Minibinder substitutions against a bS18 acetyltransferase

The target is [ribosomal protein bS18]-alanine N-acetyltransferase from Deferribacterales.

Target sequence: MIRDVLADDLESVTEIERASFKKPWSKTDFETEIERERSIFKLLEEDGAVCGYFVVYTVLDESELADIAVSPKHRGKGYGRLLLAEAVRSADKASVMFLEVAVDNFSAVGLYESFGFEKVGYIKDYYGQDNDAYIMKLNINGEVRNVEKQY

Starting binder: MRTITIEAMSGRAVRFTAEDDGSDAELYEQVLEYYETLDPDDEEDLELIWAAKILLGHLDREERKAQ

Modelled complex:
């Protein structure tokens, strides 16, 4: 089940974060996101275990998928798609969502494209020298949001 | 030394370069200055506007981690 992250969840969240990224967010960064009004911070829990989480920022009619991860122990079960669907649904007042993804993360790019994200730009060296990112954008206006719920 | 480049799907690109110290803050100021030259009513500027906004947010988050 997907639910809001609470302070007691942060040990599990930071463990997944450290296992997932070269420059992981800190526990303090995640504590800030629990309190931030324009931040949507949710996790997927299965059988009492935290399996993944996301952070979405919203400003006016725009949103950004700022972080998303699935525990390495729980990959291959469709949890990334479930988390992404909830991230988009949670940004219900936004008309667009942006994200950045490493150009060589082919599985993530494929997932985002299957959800309707389109490449709209490129940032060379975003993740460090020779580590480039695509910028991807999803339209989620009122009509698009209804279509997204059908996915 | 750090170089970062934003690029539209058309291939139009802008490079930002910072030296060894305070590189995220220096890059942030350069990107912000460029961002302010872009016209949101010009369709060719839209992708660079989005890329610049994303990069500004990224650099701001990295600056917060350094403090």

Nothing here is measured; all structures and effects on binding are a model's predictions.

Trial 1. Judged against the starting design, the L46Y/A51M/G57R variant's predicted hold on the target is firmer. All three helix 2 positions previously made little or no contact. Y46 now hydrogen-bonds to target E62 and rests against target F98, M51 reaches target G121 and I135, and R57 lies along target Y57 while forming a salt bridge with target E64. Added reach and complementary chemistry probably help, though no substitution is isolated. This variant becomes the incumbent.

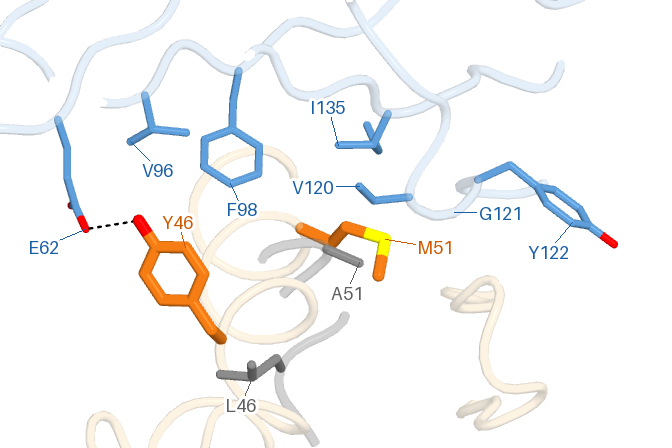
A51M and L46Y near target E62, F98, G121 and I135, with old side chains gray, new ones orange and target residues blue. Here and below, any dashes link polar atoms that lie close in one sampled model; only those that persist from model to model count as bonds in the text.

Trial 2. Substitutions: binder I6V, E7H, M9K and E62A. Predicted hold relative to the incumbent: much looser. Backbone pairing survives, but binder positions 7 and 62 lose their salt bridges to target K124 and K23, respectively. K9 also lacks methionine's contacts with target K119 and G121. Poorer charge matching and thinner packing may both contribute.

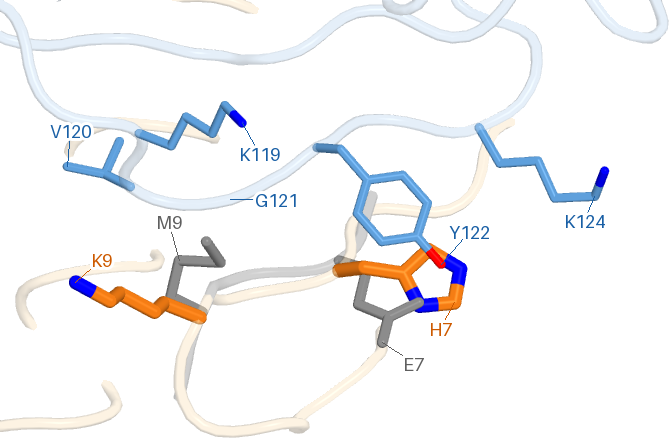
E7H and M9K beside target K119, V120, Y122 and K124.

Trial 3. The D24V/W50A variant is predicted to engage the target more strongly than the incumbent does. Position 24, in helix 1, stays off the interface. In helix 2, A50 keeps contact with target F98 but gives up tryptophan's hydrogen bond to target E62. The contacts do not explain the gain, although relief of crowding is conceivable. Both substitutions carry forward.

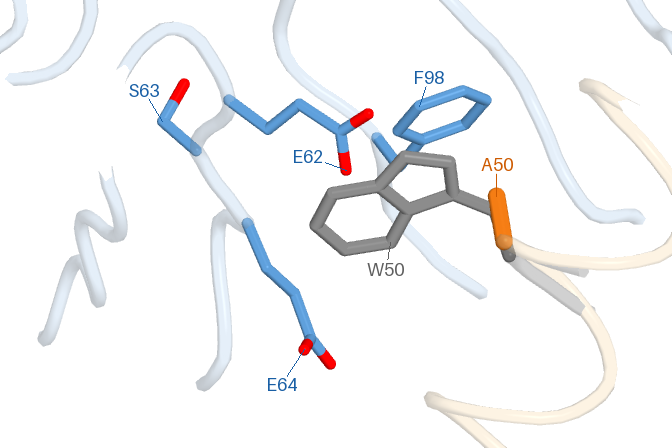
W50A near target E62, E64 and F98.

Trial 4. Swapped into the incumbent, Y46W and E47W sharply impair predicted binding. W46 still touches target F98 but loses the hydrogen bond to target E62. W47 meets target V120 and K137 without glutamate's salt bridge. Bulky neighboring rings seem a poor exchange for those polar interactions.

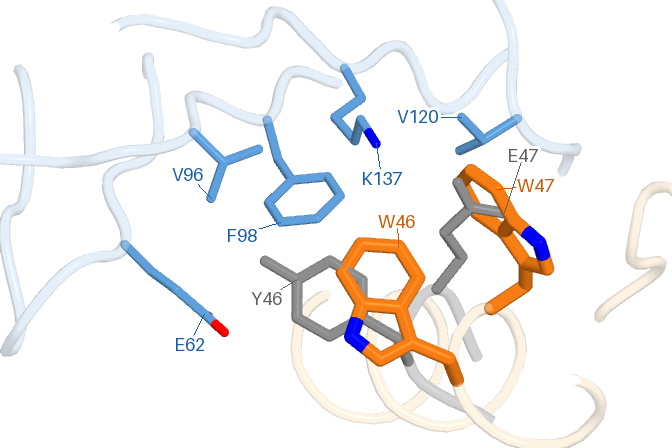
Y46W and E47W among target E62, F98, V120 and K137.

Trial 5. The I4G/R57V/R61S variant, set against the incumbent, is a far weaker binder in the model. The short replacements in helix 2 lose R57's contacts with target Y57 and E64, and R61's with target W25, suggesting that arginine's reach matters. I4 only grazed the target, but glycine there might destabilize strand 1.

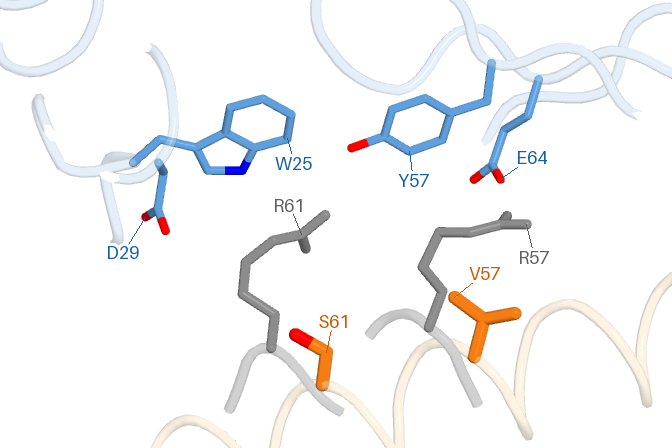
R61S and R57V with target W25, D29, Y57 and E64.

Trial 6. Judged against the incumbent, the T5K/E7Y/M9E/M51A variant's computed hold is far looser. In the incumbent, T5, E7 and M9 pair with the backbone of target K124, Y122 and V120, while M51 covers target G121 and I135. The variant cannot be placed reliably, so there are no new contacts to explain the loss.

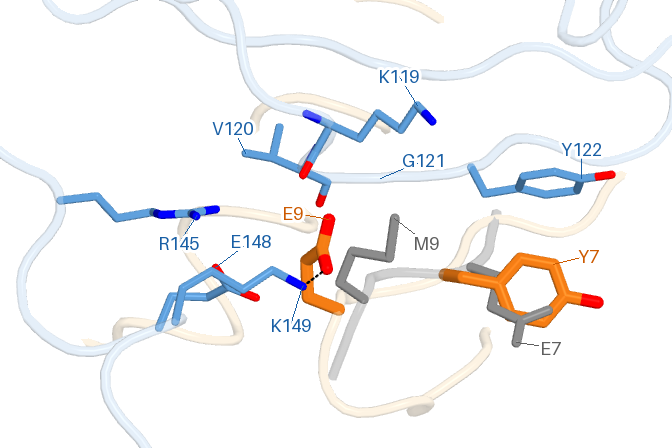
E7Y and M9E near target K119, V120, G121 and Y122.

Trial 7. Substitutions: A8L, Y35I and H58K. Predicted hold: neither tighter nor looser than the incumbent's. Position 8, in strand 1, still only brushes target V120 and G121, and position 35, in helix 1, makes no lasting contact. Like histidine, K58 leans on target Y126 and hydrogen-bonds to its backbone, apparently filling the same role. The incumbent stays.

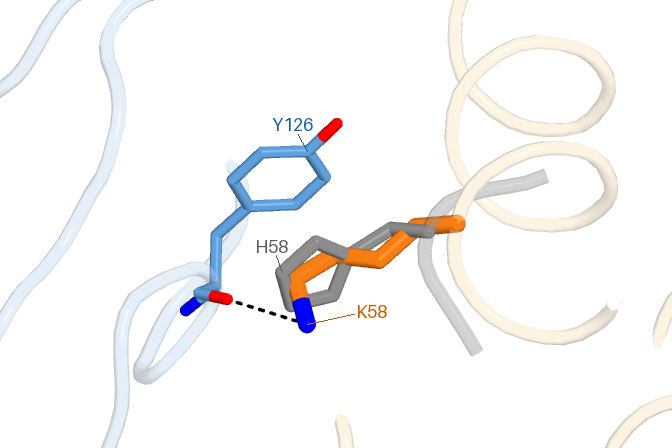
H58K beside target Y126.

Trial 8. The Y46H/R61P/K65I variant is predicted to engage the target far less strongly than the incumbent does. H46 loses target E62 and F98, and P61 loses target W25. I65 makes a backbone hydrogen bond with that tryptophan, but lysine's links to target P24 and D29 disappear. Proline may also distort helix 2.

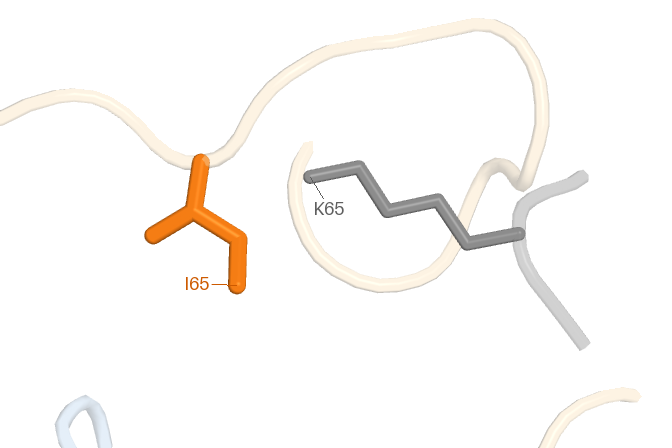
K65I, with the old binder overlaid on the new pose and no target residue near enough to draw.

Trial 9. Swapped into the incumbent, Y46Q, E47V, I54M and H58K impair modelled binding. Q46 loses the bond to target E62 and scarcely reaches target F98. V47 retains target V120 without the salt bridge to target K137, and K58 preserves histidine's contacts. M54 leaves target Y126 but spreads across target E64, F98, L99 and E100; any benefit from this seems outweighed.

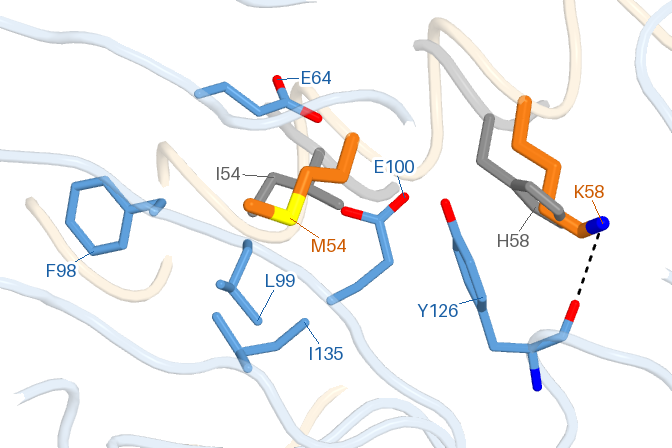
I54M and H58K with target E64, F98, E100, Y126 and I135.

Trial 10. The A8V/Y46F/L55K/R61E variant, set against the incumbent, is predicted to be a much weaker binder. No dependable complex emerges, so explanations are tentative. F46 lacks the hydroxyl that bonded to target E62, K55 puts charge where leucine met target I123 and Y126, and E61 reverses the charge beside target W25.

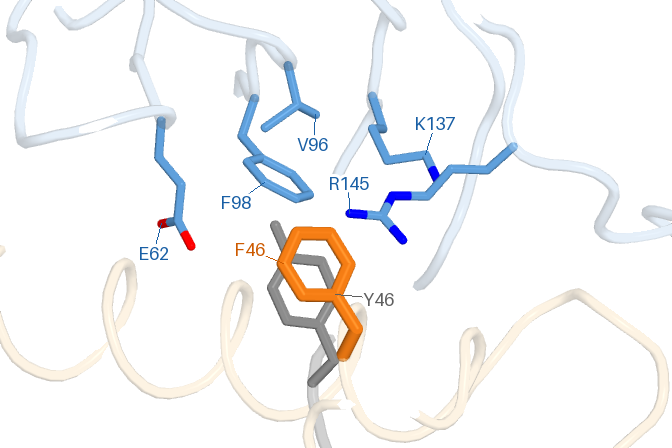
Y46F near target E62, V96 and F98.

Trial 11. Judged against the incumbent, the Y46Q/A50E variant's predicted hold is far looser. Q46 loses tyrosine's contacts with target E62 and F98. E50 still touches target F98 but brings negative charge close to target E62, so repulsion plausibly compounds the missing hydrogen bond.

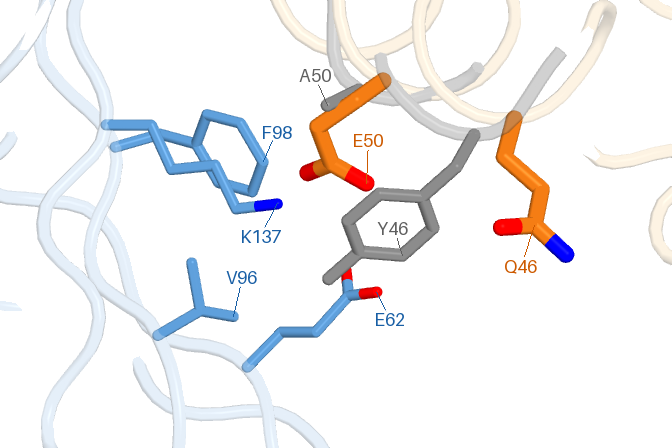
Y46Q and A50E near target E62, F98 and K137.

Trial 12. Substitutions: A8L and H58K. Computed hold: about the same as the incumbent's. L8 remains marginal to the interface, and K58 again reproduces histidine's contacts with target Y126. The match with trial 7 suggests that Y35I mattered little there. Neither substitution is kept.

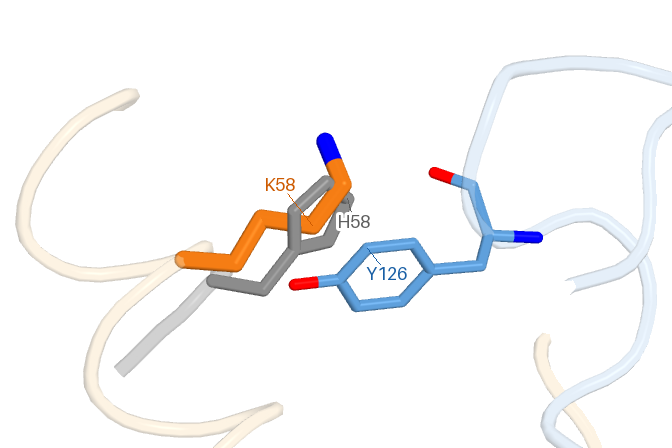
H58K next to target Y126.

Trial 13. The M9R/R61K variant is expected to engage the target about as strongly as the incumbent does. In the loop after strand 1, R9 keeps the backbone bond to target V120 and gains a salt bridge to target E118, but approaches positively charged target K137. K61 only skims target W25, where arginine packed. Gains and losses may cancel, and the incumbent stands.

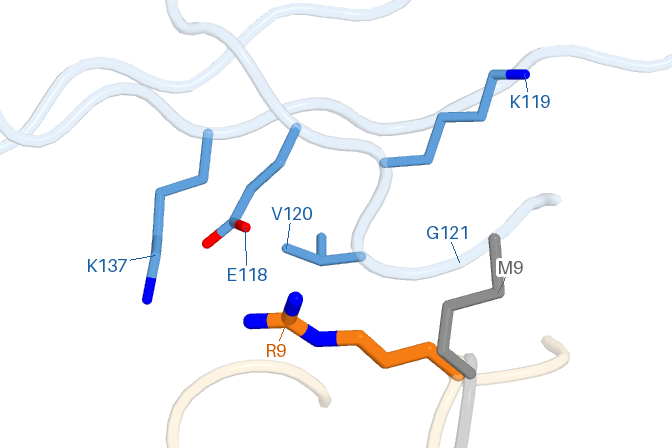
M9R among target E118, V120 and K137.

Trial 14. Swapped into the incumbent, E7N, A8P, Y46D and R61A impair predicted binding. N7 preserves the hydrogen bonds to target Y122, and P8 remains peripheral. D46 loses target E62 and F98, while A61 loses target W25. These helix 2 losses offer a likely explanation, though proline could also strain strand 1.

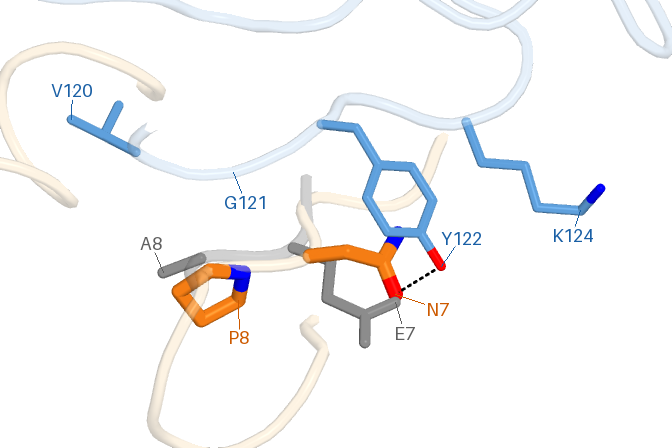
E7N and A8P alongside target V120, G121, Y122 and K124.

Trial 15. The I6W/M51W/I54M variant, set against the incumbent, is a far weaker binder by prediction. The original residues fit against target I123, G121, I135 and Y126. The tryptophans may be too large for this surface, but without a trustworthy bound structure that remains conjecture.

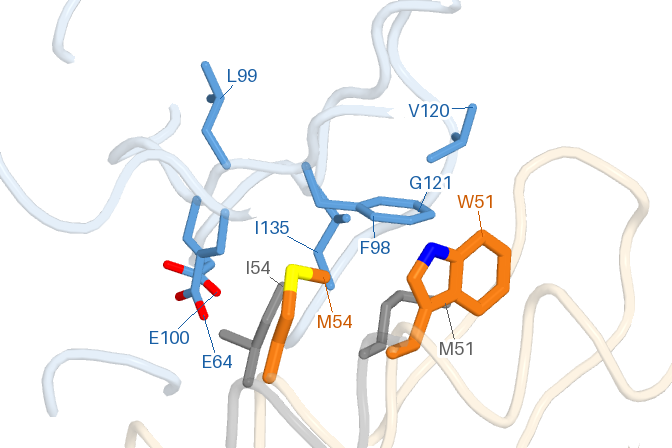
I54M and M51W near target F98, E100, G121 and I135.

Trial 16. Judged against the incumbent, the T3N/D21S/E47L/H58K variant's predicted hold is firmer. L47 trades the salt bridge with target K137 for contact with target F98, while keeping target V120. Contacts scarcely change at strand position 3, loop position 21 or helix position 58. Leucine's fit to a nonpolar patch is a plausible cause, but is not tested alone. All four substitutions carry forward.

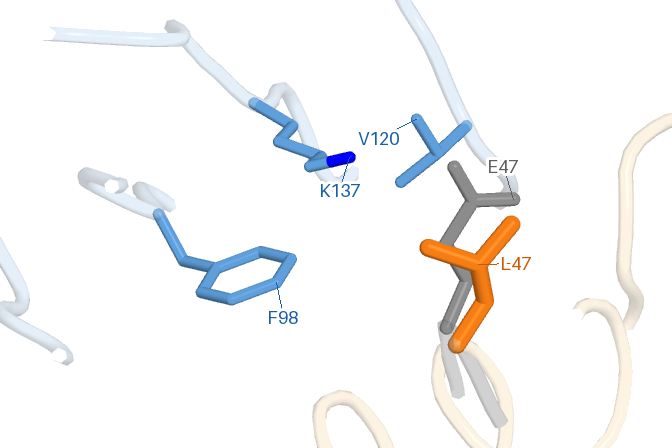
E47L with target F98, V120 and K137.

Trial 17. Substitutions: N3T and E44D. Predicted hold relative to the incumbent: looser. Position 3 only brushes the target around D125 in either form, and position 44 makes no persistent contact, so the contacts leave this unexplained. Aspartate's lower helix propensity might unsettle helix 2. The incumbent is retained.

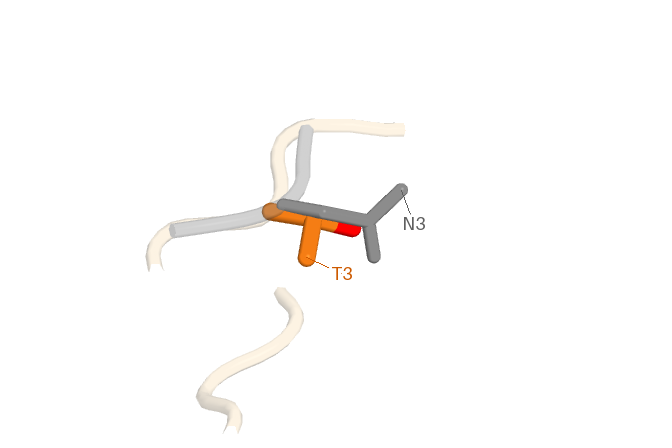
N3T, with no target residue close enough to show.

The best design overall comes from trial 16 and carries T3N, D21S, D24V, L46Y, E47L, W50A, A51M, G57R and H58K. It is predicted to bind far better than the start, with a confidently modelled interface.

Final binder: MRNITIEAMSGRAVRFTAEDSGSVAELYEQVLEYYETLDPDDEEDYLLIAMAKILLRKLDREERKAQ

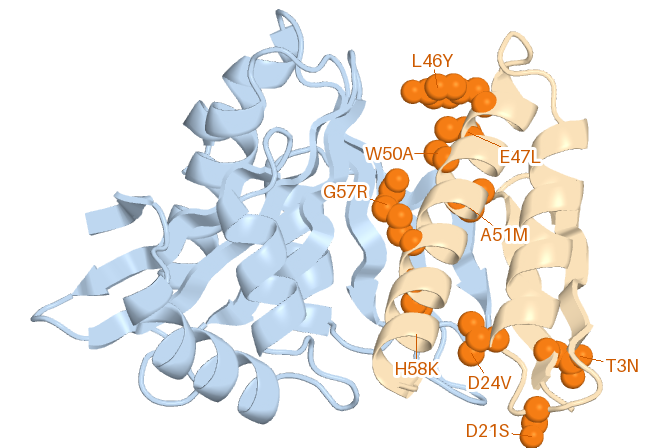
The final complex, with the target pale blue, the binder pale orange and side chains that differ from the start as orange spheres.

The predictions favor a binder whose positions 5, 7 and 9 pair with the backbone of target K124, Y122 and V120, with binder I6 against target I123. Along helix 2, they favor tyrosine at 46, offering a hydroxyl to target E62 and a ring to target F98. Every variant replacing that tyrosine fares worse, although each carries other substitutions too.

Nearby, the favored binder residues are nonpolar and modest in size: L47 and A50 against target F98, and M51, I54 and L55 over target G121, I135 and Y126. Long basic side chains complete the interface. Binder K53 and R57 pair with target E62 and E64, lysine or histidine at 58 bonds to the backbone of target Y126, and binder R61, R64 and K65 meet the target around W25 and D29.

On the evidence of combined substitutions, the predictions disfavor tryptophans in the central patch, an acid at binder position 50, proline in the contacting strand or helix, and short side chains at binder positions 57 and 61.